Changing a minibinder against a Staphylococcus epidermidis isomerase

The target is a putative peptidyl-prolyl cis-trans isomerase from Staphylococcus epidermidis.

Target sequence: MTNYPQLNKEIQDNEIKVVMHTNKGDMTFKLFPDIAPKTVENFVTHSKNGYYDGVTFHRVINDFMVQGGDPTATGMGGESIYGSAFEDEFSLEAFNLYGALSMANAGPNTNGSQFFIVQMKEVPENMLSQLADGGWPQPIVEAYGEKGGTPWLDQKHTVFGQLIEGESTLEDIANTKVGAQDKPVYDVVIESIDVEE

Starting minibinder: SKYDVDVDSLSIEELVDLMIELIEEIENGEAEDPEAASALLRRALEKALEDKNITISADLLDFLTDPENIRSPDPLGSAGNQVDLMKMWFGNN

Every gain, loss or lack of effect described here is estimated by computation rather than measured, and so is every structure.

1. What does p.Asn93Leu do at the binder's C-terminus? Result: predicted affinity holds steady, and the starting design remains the baseline. Asn93 rests against target Asn126, whereas leucine only grazes it. This contact at the tip of the chain seems to contribute little.

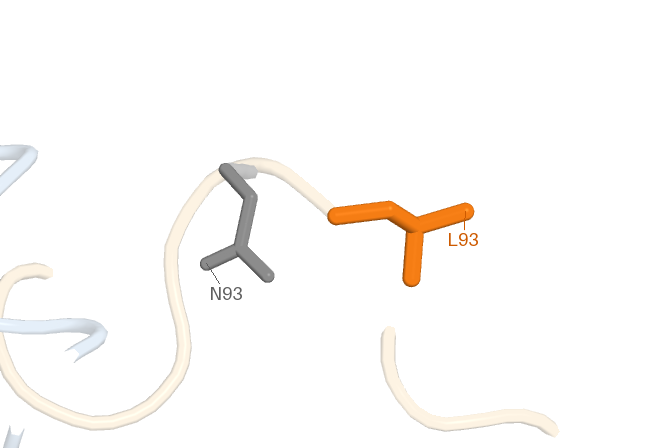
The p.Asn93Leu site, with the old binder overlaid on the new pose, the old side chain gray and the new one orange; target residues, blue in close-ups, are too distant to appear. The close-ups each come from a single predicted structure, whose polar contacts are dashed; only those that persist from model to model count as bonds in the text.

2. How does p.Gly80Glu fare in binder helix 5? Result: a predicted gain, and the variant becomes the baseline. Glycine brushes target Lys156, while glutamate has no lasting partner. Next door, binder Asn81 shifts its packing from target Leu153 to Lys156. Direct contacts do not explain the gain, though glutamate may steady the helix better than flexible glycine, or suit the positive charge nearby.

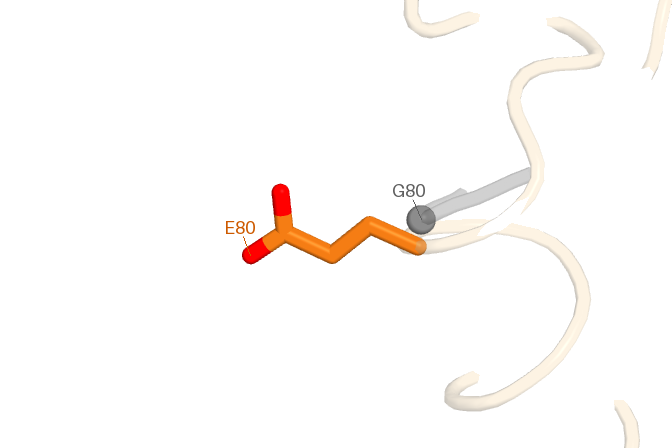
The p.Gly80Glu site, with no target residue near enough to show.

3. Does p.Ala36Glu, in binder helix 2, make a difference? Result: computed binding stays about level, so Ala36 is kept. Neither side chain holds a contact with the target. Some contacts shift elsewhere in the model, with no net effect.

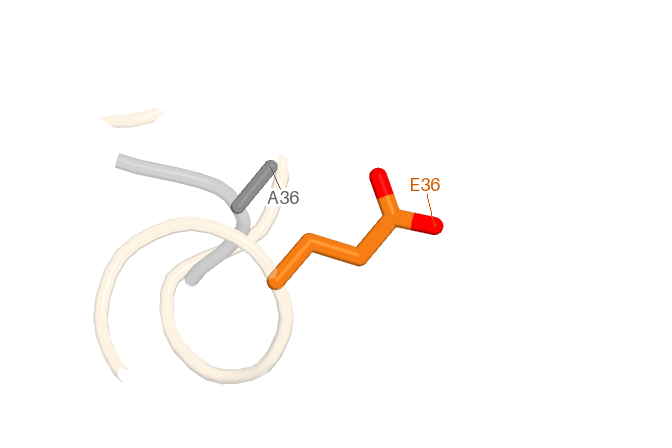
The p.Ala36Glu site, with no target residue within drawing range.

4. What happens with p.Leu76Phe, in the loop before binder helix 5? Result: no appreciable change in predicted affinity, and the baseline stands. Leucine nestles among target Phe64, Met65, Phe116, Leu153 and His157. Phenylalanine keeps Met65, Phe116 and His157 but trades the others for Gln67, while binder Phe63 loses touch with target Arg59 and Phe64. This largely hydrophobic pocket appears to accept a ring without rewarding the extra bulk.

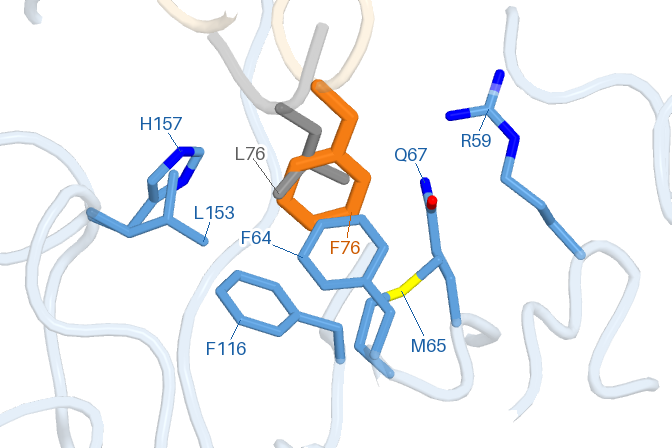
The p.Leu76Phe change amid target Arg59, Phe64, Met65, Gln67, Phe116, Leu153 and His157.

5. What comes of p.Asn69Gln in binder helix 4? Result: predicted affinity increases, and Gln69 joins Glu80 in the baseline. Asparagine only just reaches target Arg59, whereas glutamine forms a hydrogen bond with it. The extra methylene probably brings the same amide group close enough to accept a bond from the arginine.

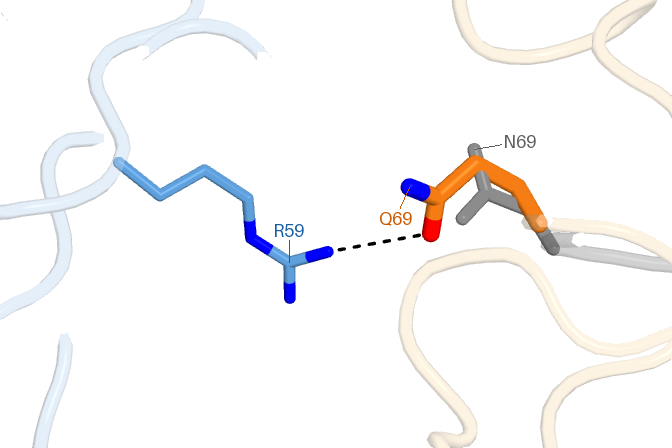
The p.Asn69Gln change beside target Arg59.

6. How does the design respond to p.Leu85Met in binder helix 5? Result: computed binding goes down, so Leu85 stays. Both side chains lie against target Trp152. Branched leucine may fit the flat ring more snugly than flexible methionine does. Among other shifts, binder Leu76 loses contact with target Phe64 and Leu153, but that also happens in the neutral variant 3, making it a doubtful explanation.

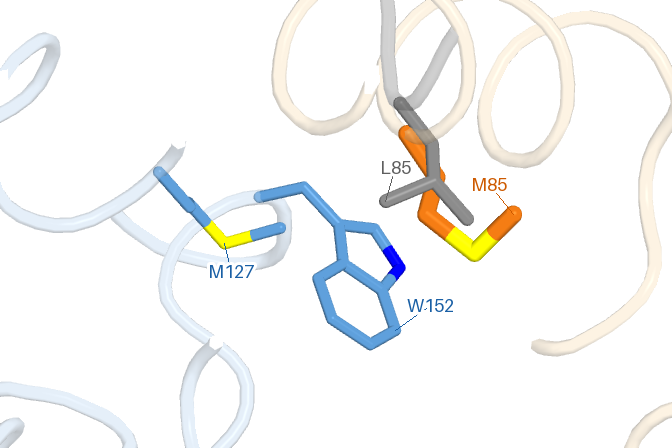
The p.Leu85Met change with target Met127 and Trp152.

7. Back in the binder's loop, what does p.Leu76Thr do? Result: a predicted loss, and the baseline keeps leucine. Threonine hydrogen-bonds to target Gln67, makes a backbone hydrogen bond with His157 and still touches Phe116, but gives up Phe64, Met65 and Leu153. Binder Asp74 also loses its salt bridge to target Arg59 and bonds to Gln67. Since phenylalanine is tolerated here, the likely lesson is that new polar bonds do not make up for filling the pocket with a large nonpolar group.

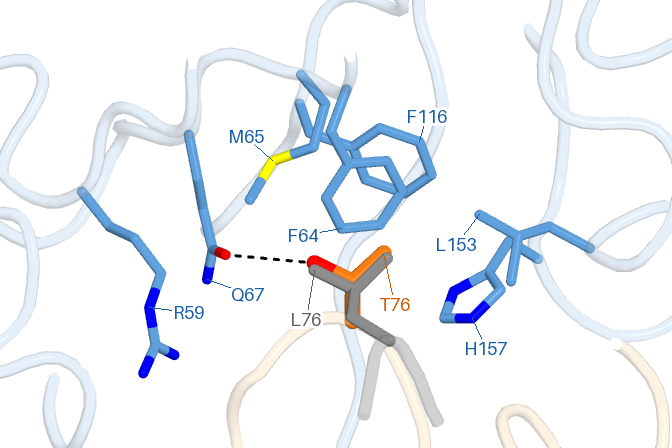
The p.Leu76Thr change amid target Arg59, Phe64, Met65, Gln67, Phe116, Leu153 and His157.

8. Does p.Lys52Ser, in binder helix 2, alter anything? Result: predicted affinity is essentially unchanged, and the change is set aside. Neither lysine nor serine engages the target consistently. Elsewhere, binder Ser57 adds contacts with target Asn62 and Asp63, while binder Gln69 loses its bond to target Arg59. These shifts may offset each other.

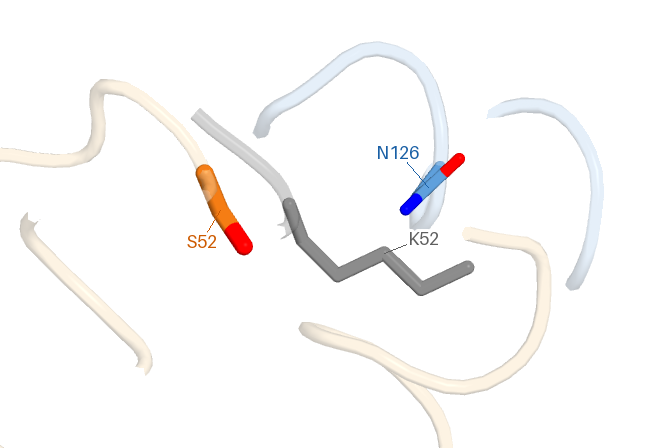
The p.Lys52Ser change with target Asn126.

9. What is the effect of p.Asn92Tyr in the binder's tail? Result: a neutral prediction, leaving the baseline as it is. Asparagine skims target Gln130, and tyrosine finds no stable resting place on the target. An aromatic ring presumably offers little without a surface to cover.

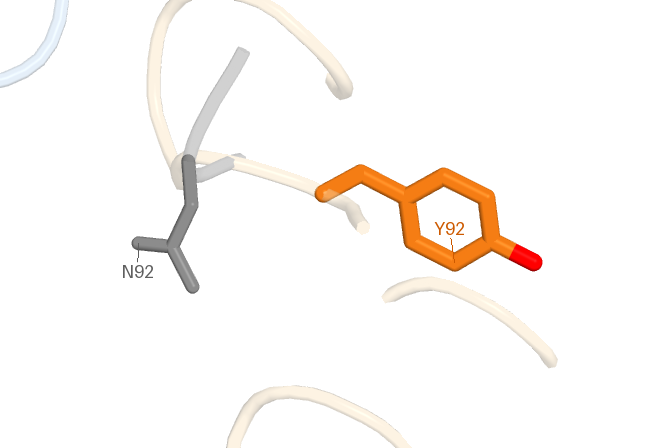
The p.Asn92Tyr site, with the old binder overlaid on the new pose and no target residue near enough to show.

10. How does p.Asn81Glu play out in binder helix 5? Result: computed binding hardly moves, and Asn81 is retained. Asparagine touches target Lys156 and hydrogen-bonds to it. Glutamate instead bonds to target His157 and lies against both that residue and Leu153. This looks like an even exchange of polar partners, with no evident benefit from the added charge.

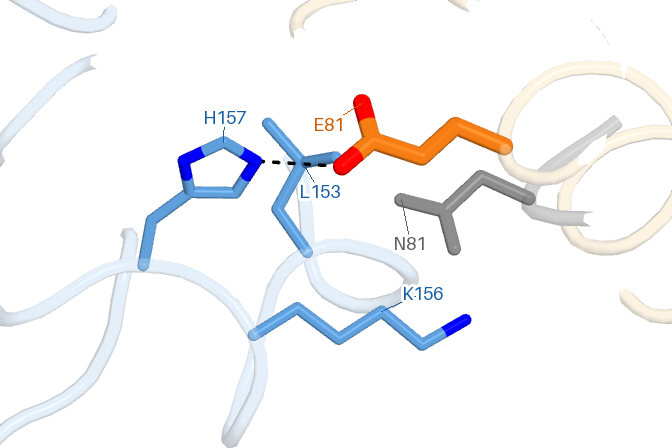
The p.Asn81Glu change with target Leu153, Lys156 and His157.

11. What follows from p.Gly91Gln, just past binder helix 5? Result: neither a predicted gain nor a loss, so glycine stays. Both residues make a backbone hydrogen bond with target Gln130, which suggests that the added side chain has little to do. Binder Gln69 again loses its bond to target Arg59 amid other shifts, a reason for caution about leaning on any single modelled bond.

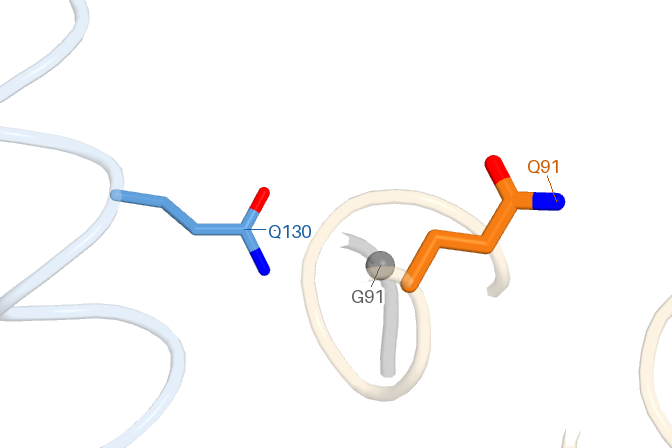
The p.Gly91Gln change beside target Gln130.

12. Does p.Ile54Leu, in the loop after binder helix 2, matter? Result: predicted affinity decreases slightly, and Ile54 is kept. Both isomers sit against target Pro124, so the partner alone does not explain the difference. Isoleucine branches closer to the backbone, which may suit the proline ring or the loop's shape a little better.

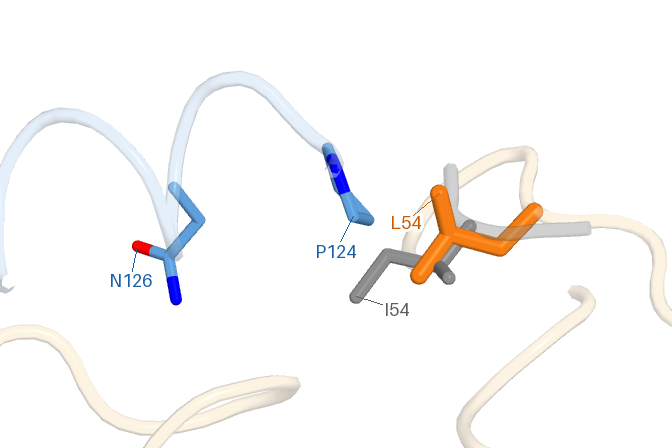
The p.Ile54Leu change with target Pro124 and Asn126.

13. What does p.Pro75Arg do, next to Leu76 in the binder's loop? Result: computed binding goes up, and Arg75 enters the baseline. Proline contacts target Asn105, Ala106 and His157. Arginine lets go of Ala106, keeps the others and extends along Gly107, Pro108 and Lys156. It also hydrogen-bonds to the backbone of Lys156, and its own backbone bonds to that of Asn105. Arginine has both a long reach and the backbone NH that proline lacks, and either could help against these target loops.

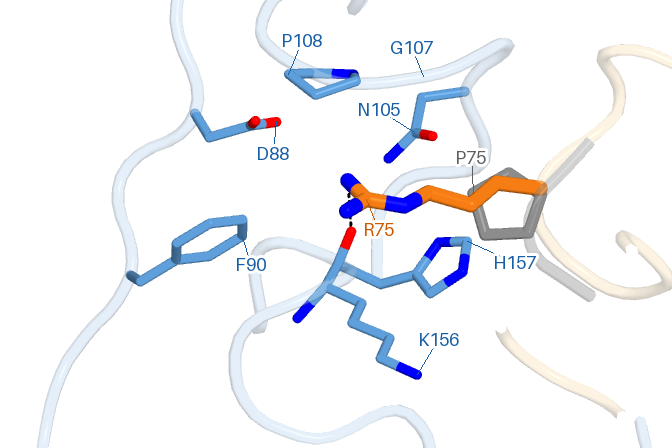
The p.Pro75Arg change amid target Asp88, Phe90, Asn105, Gly107, Pro108, Lys156 and His157.

14. How does p.Ser57Asn fare in the loop before binder helix 3? Result: predicted affinity remains about the same, and serine is kept. Serine hydrogen-bonds to the backbone of target Asn62, while asparagine simply leans on that residue. New contacts elsewhere, including binder Phe63 against target Arg59, may compensate for the missing bond.

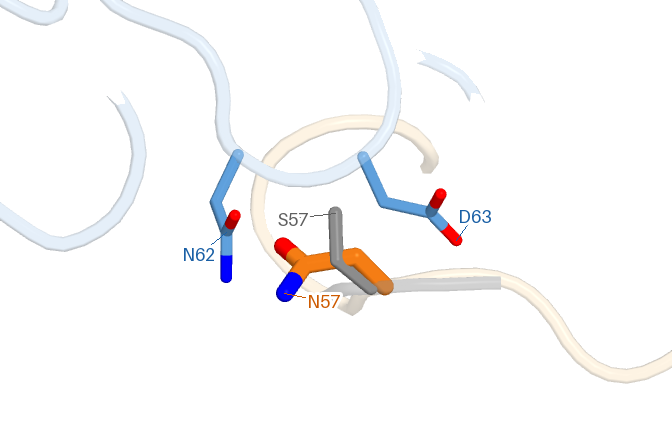
The p.Ser57Asn change with target Asn62 and Asp63.

The best design overall is variant 13, which carries p.Asn69Gln/p.Pro75Arg/p.Gly80Glu and shows a large predicted gain over the start. Its interface is modelled with confidence.

Final minibinder: SKYDVDVDSLSIEELVDLMIELIEEIENGEAEDPEAASALLRRALEKALEDKNITISADLLDFLTDPEQIRSPDRLGSAENQVDLMKMWFGNN

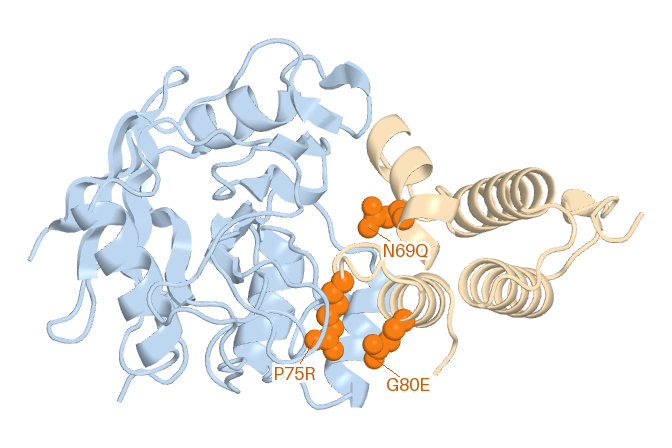
The final complex, with the target pale blue, the binder pale orange and the side chains from p.Asn69Gln/p.Pro75Arg/p.Gly80Glu as orange spheres.

For this target, the predictions favor hydrophobic anchors supported by polar contacts. Binder Leu76 occupies the pocket formed by target Met65, Phe116, Leu153 and His157, where a large nonpolar side chain is preferred. Binder Leu85 covers target Trp152, and binder Ile54 meets target Pro124. Other anchors are present in the model but untested. Binder Leu60 and Phe63 rest on target Ile61 and Phe64, while binder Met88 and Trp89 cover the patch around target Met127.

Among the binder's polar positions, the predictions favor glutamine at 69 to reach target Arg59, arginine at 75 to span the target loops bearing Asn105 and Lys156, and glutamate over glycine at 80. Binder Asp74 and Asp84, also untested, form salt bridges with target Arg59 and Lys156 respectively, and binder position 81 accepts either asparagine or glutamate.

The predictions argue against small, polar threonine at binder position 76, methionine at 85 and, mildly, leucine at 54, so even conservative swaps at an anchor deserve care. The changes tried at binder positions 36, 52, 57 and 91 to 93 offer no computed advantage.